# Interface substitutions in a minibinder against sporulation protein YqfC

Target, YqfC from Eubacteriales: MLERKSPFVCSVNGAKEISIENYGSLGDFSDKKIVLNCYKCKMVIEGEGLLIEYFTDVDMKITGHIHSIHF

Starting binder: NSPEEYLREAKRVAERIKRLVKSPSAMKKVVAFAAIYAFEGKEIALKYAKQVGLSEEVVDILLDFGDRMGSVEAMRILAKELEKVLKELEQ

Folding the sequences together gives this model.
């Protein structure tokens, strides 16, 4: 499910943390892979020990060992 | 049900959760569970609870609230009340 808002924004801190604003919806997730459905794209985060540490209707924070972020 | 009932029950449940969850780290996960339930649904919230290891007692309380209220609005209100508990713990 995608909302028509500002483009998503993400910030990556040292391959340990990613913060995402204005994502569309949460897709499949595990400790190795998290999928976010965004406006006109799908963000795939791969890594190890991935944890959704913070989640609201407008932003999210993921921590762990981030190996790749694919669009 | 009415918005006044949702808020009254949300405050009661948040206070009950406050007695059970004493660390900011654990409370962040509780807030996230309630928000995921409200915005993504019960099934996805339960998957999250399993991933982060939320206690069964806490999950049962939140599921009971969701079942009794039967409203996305109620769960959104509870998530906001739980955020207040988190902020108190972080002081």

All structures and outcomes here come from computational prediction, not from laboratory measurement.

## K47V/Q51E

In the starting design, the first reference, binder K47 forms a salt bridge with target D28 and a hydrogen bond to the F29 backbone. Binder Q51 hydrogen-bonds to the target L50 backbone, and both residues touch target F29.

Predicted binding is reduced, and the variant has no reliable pose. Valine cannot form the salt bridge, and glutamate cannot donate a hydrogen bond as glutamine can, so either may contribute.

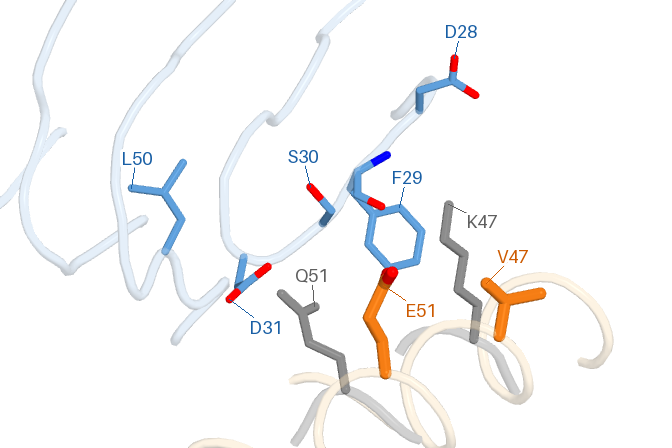
Q51E and K47V near target D28, F29 and L50, with old side chains gray, new ones orange and target residues blue. Each close-up shows one of several predicted models, with close polar atoms joined by dashes; only those that persist from model to model count as bonds in the text.

## K28F/I36L

On binder helix 2, K28 grazes target E53 and I36 rests against target F55.

Predicted affinity decreases sharply, and the model cannot place the binder with confidence. Phenylalanine removes a positive charge near an acidic residue, while leucine may fit F55 less well despite matching isoleucine in size.

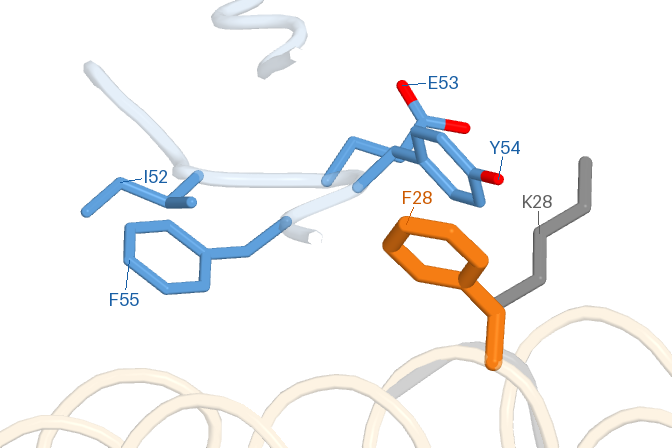
K28F near target E53 and Y54, with the variant superimposed on the reference pose.

## I36L/K47I

This variant alters binder I36, which contacts target F55, and binder K47, the partner of target D28.

It is less likely to bind, by the model, and its pose is uncertain. The lost charge pair is a plausible cause, although the altered branching at position 36 could also matter.

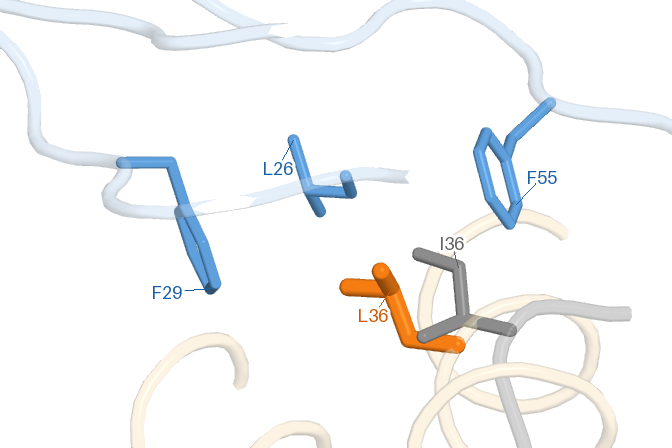
I36L beside target L26, F29 and F55.

## A35Q/I36F

Binder A35 and I36 both lie against target F55.

The pair is computed to be unfavorable, with no dependable binding mode. Enlarging two adjacent side chains may crowd the target's ring.

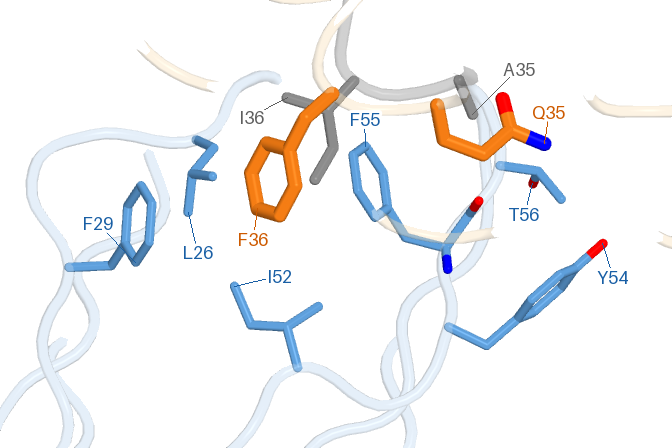
I36F and A35Q around target F55.

## F39A/Y48H/Q51I

Binder F39 contacts target D57. On helix 3, Y48 touches target F29 and I52 and hydrogen-bonds to the I52 backbone, while Q51 bonds to the target L50 backbone.

Predicted binding is greatly reduced, and no clear pose emerges. Alanine removes most of a contact surface, histidine has less reach than tyrosine, and isoleucine has no polar group. Their separate effects are unknown.

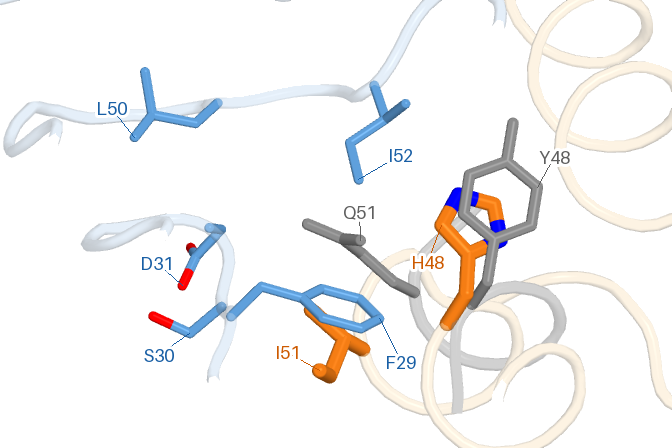
Q51I and Y48H near target F29, L50 and I52.

## F39K/K47Y

Binder F39 and K47 each meet a target aspartate, D57 and D28 respectively.

Predicted affinity decreases, and the placement is unreliable. A lysine at 39 could in principle pair with D57, but any such gain apparently fails to offset losing the ring and the existing salt bridge.

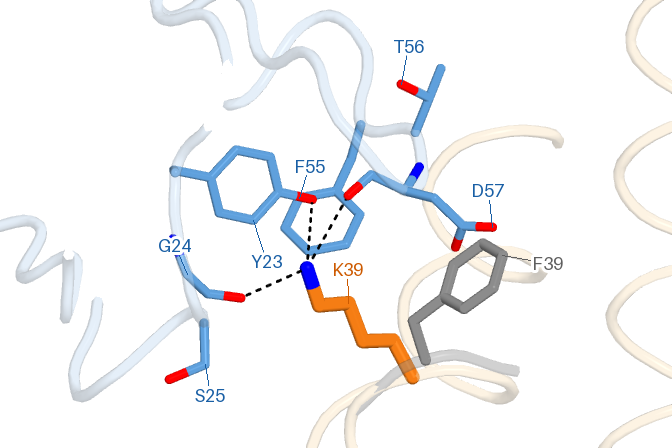
F39K near target F55, T56 and D57.

## A35E/I36Q/F39L

These substitutions replace binder A35 and I36, both against target F55, and binder F39, next to target D57.

The variant is much less likely to bind, by the model, which finds no convincing pose. Placing charged and polar groups against the nonpolar F55 ring is the likeliest explanation.

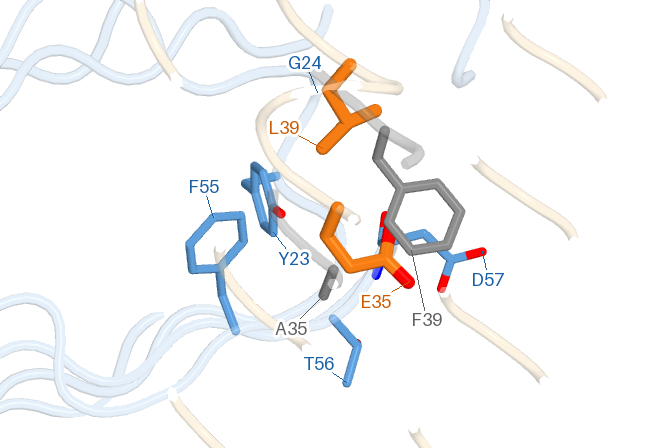
A35E and F39L near target F55, T56 and D57.

## K28Q/E40R/Q51E

Binder K28 lightly touches target E53. Binder E40 contacts target S25 and L26 and hydrogen-bonds to the L26 backbone, and Q51 bonds to the target L50 backbone.

The combination is computed to be strongly unfavorable, leaving the pose undefined. All three substitutions alter charge, and arginine adds bulk close to the target strand, so several causes are possible.

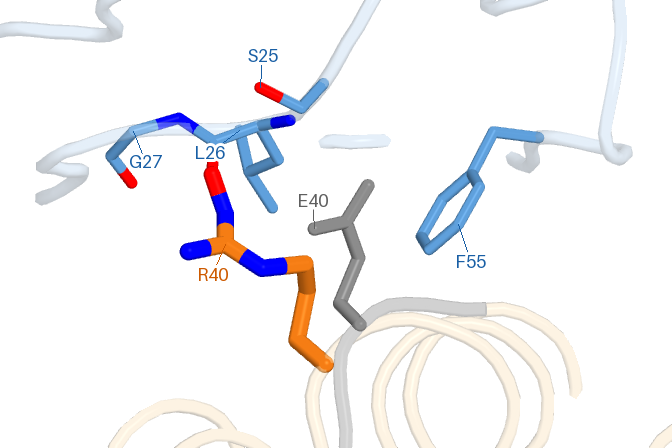
E40R beside target S25, L26 and G27.

## I44P/Y48F

Binder I44 and Y48 both contact target F29, and Y48 also hydrogen-bonds to the target I52 backbone.

Predicted binding is reduced, without a trustworthy pose. Proline may distort helix 3, and phenylalanine lacks the hydroxyl that presumably makes the hydrogen bond.

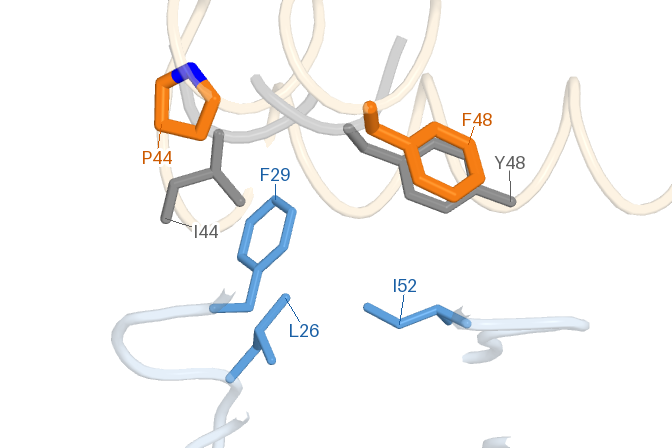
Y48F and I44P near target L26, F29 and I52.

## A32V/I44T/Q51L

Binder A32 touches target F55, while I44 and Q51 touch target F29. Q51 also supplies the hydrogen bond to the target L50 backbone.

Predicted affinity increases substantially, and this variant becomes the reference. V32 now contacts target I52 and E53, T44 stays on target F29, and binder L51 covers target F29 and S30. Binder K28 gains a salt bridge with target E53, and binder K29 reaches target L51.

Besides the Q51 hydrogen bond, the binder loses the one from K47, the packing of Y48 against target I52 and that of V52 against target L51. The added nonpolar surface at 32 and 51 may seat the helices better, but no single substitution can be credited.

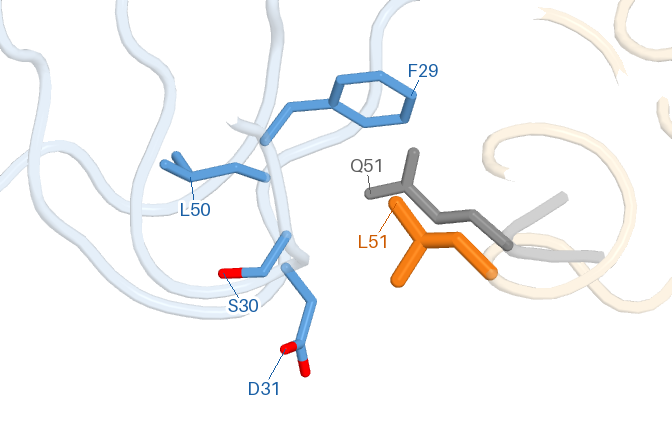
Q51L beside target F29, S30, D31 and L50.

## K29R/L51Y/V52I

In the new reference, binder K29 lies against target L51, which binder V52 only brushes. Binder L51 contacts target F29 and S30.

Predicted binding is markedly reduced. Y51 keeps the leucine's contacts, reaches target D31 and hydrogen-bonds to the target L50 backbone. However, binder R29 and I52 only graze target L51, and V32 loses target E53. The tyrosine's added contacts may come at the cost of the fit along helix 2.

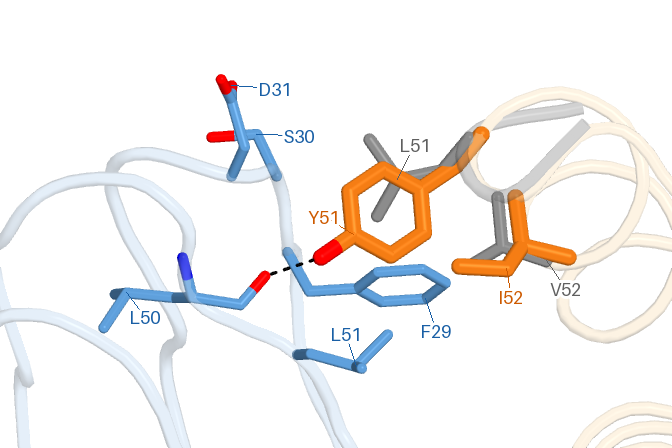
L51Y and V52I near target F29, S30, D31, L50 and L51.

## F39L/E40L

Binder F39 now spans target F55, T56 and D57. Binder E40 touches target L26 and F55 and hydrogen-bonds to the L26 backbone.

Predicted binding is essentially unchanged, and the reference stays. Both leucines keep the packing partners, although the hydrogen bond disappears. Binder K28, L51 and V52 gain packing with target E53, D31 and L51, respectively. Nonpolar contact may compensate for the missing bond, and position 39 evidently need not be aromatic.

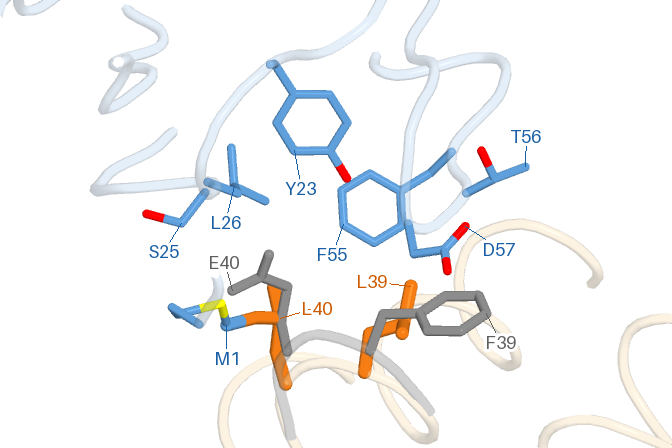
F39L and E40L near target L26, F55, T56 and D57.

## F39Y/R76E

Binder F39 lies along target F55, T56 and D57, whereas R76, on helix 5, has no stable target contact.

The variant is more likely to bind, by the model, and replaces the reference. Y39 touches the same three residues and E76 makes no lasting contact, so the contacts do not explain the gain. A hydroxyl may suit the polar T56–D57 loop, or the charge reversal may act indirectly.

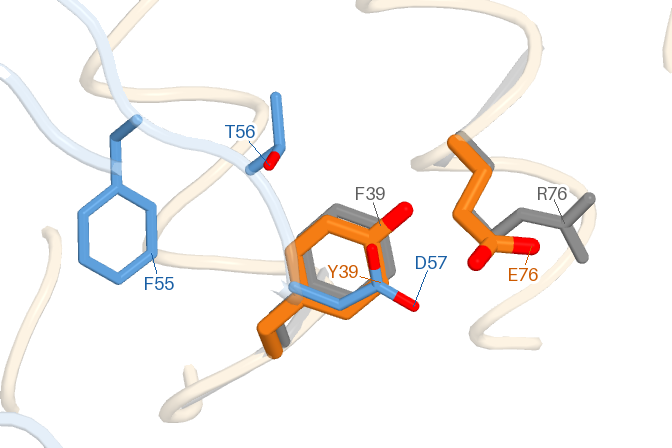
F39Y and R76E, shown with target F55, T56 and D57.

## Y39F/E40S/Y48I

Binder Y39 covers target F55 through D57, and E40 touches target S25, L26 and F55. Binder Y48 contacts target F29. E40 and Y48 hydrogen-bond to the target backbone at L26 and I52, respectively.

Predicted affinity decreases steeply, and the pose becomes uncertain. Phenylalanine at 39 supported the previous reference, so the other substitutions are stronger suspects. Serine offers little packing in place of the glutamate's bond, and isoleucine removes both ring and hydroxyl.

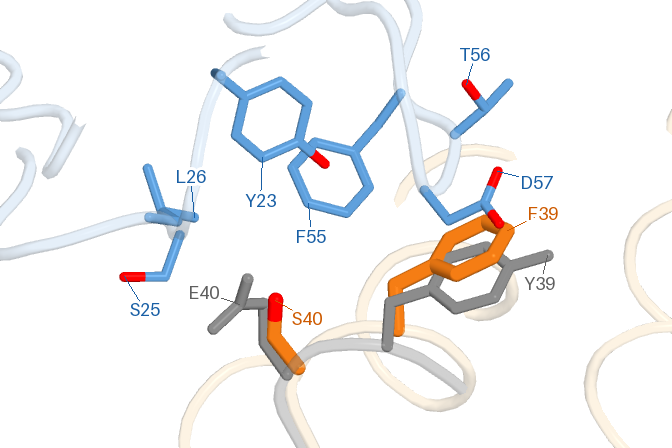
Y39F and E40S near target S25, L26, F55 and D57, with the variant overlaid on the reference pose.

## V32Y/K47M

Binder V32 sits against target I52, E53 and Y54, while K47 pairs with target D28 and touches F29.

These substitutions are computed to be highly unfavorable, and no credible pose remains. Tyrosine may be too large for the valine's site, and methionine preserves much of lysine's shape but not its charge.

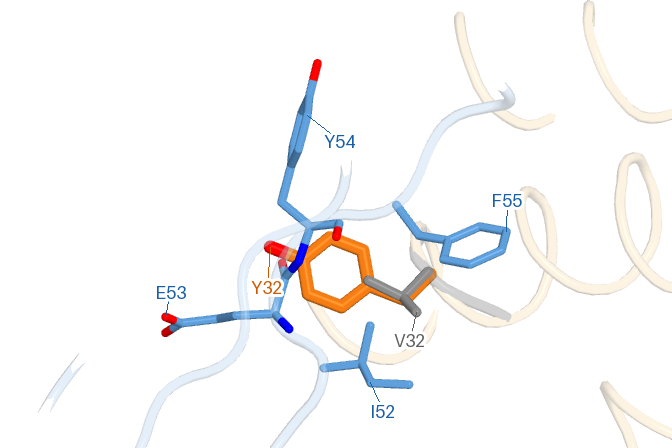
V32Y near target I52, E53 and Y54, with the variant aligned to the reference pose.

## A35N/V52N

Binder A35 contacts target F55, and binder V52 skims target L51.

Predicted affinity is about the same, so neither substitution is carried forward. N35 still touches F55 and adds a hydrogen bond to its backbone, while N52 remains marginal. The new bond may merely repay the cost of shedding water from a polar group.

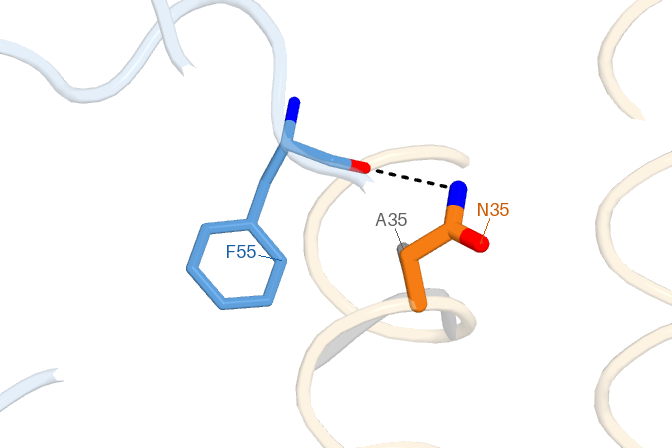
A35N beside target F55.

## Final design

The best design carries A32V/F39Y/I44T/Q51L/R76E. It has a confidently modelled interface and is much more likely to bind than the starting design, by the model.

Final binder: NSPEEYLREAKRVAERIKRLVKSPSAMKKVVVFAAIYAYEGKETALKYAKLVGLSEEVVDILLDFGDRMGSVEAMEILAKELEKVLKELEQ

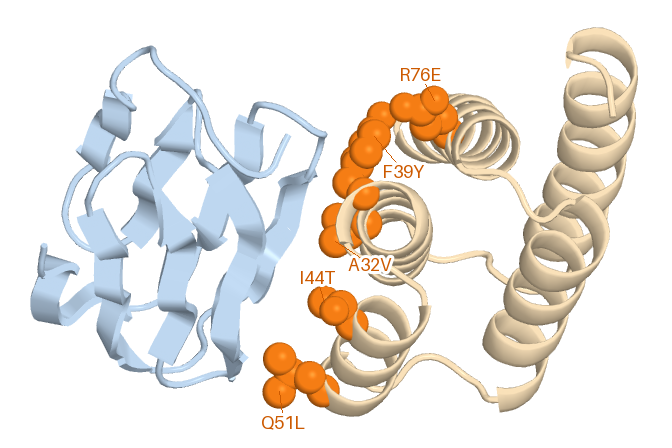
The final complex, with the target pale blue, the binder pale orange and side chains that differ from the start as orange spheres.

## What the predictions favor

Binder helices 2 and 3 carry the interface, centered on target F55 and F29. Every variant combines substitutions, so the preferences at individual positions are inferences.

On helix 2, the predictions favor a compact valine at 32 against target I52 through Y54, a small residue at 35 (alanine, or asparagine), and isoleucine at 36 against target F55. Position 39 suits a sizable uncharged side chain, with tyrosine in the best design. Position 40 accepts glutamate, which bonds to the target L26 backbone, or leucine, which keeps the packing.

On helix 3, they favor T44, Y48 and L51 around target F29, with Y48 also bonding to the target I52 backbone. Binder K28 and K47 complement target E53 and D28, and binder K29 rests on target L51.

Every variant that replaces binder K28, I36, K47 or Y48 has reduced predicted binding. The predictions also argue against bulky rings at 32 or 51, glutamate at 35 or 51, alanine or lysine at 39, arginine or serine at 40, and proline at 44.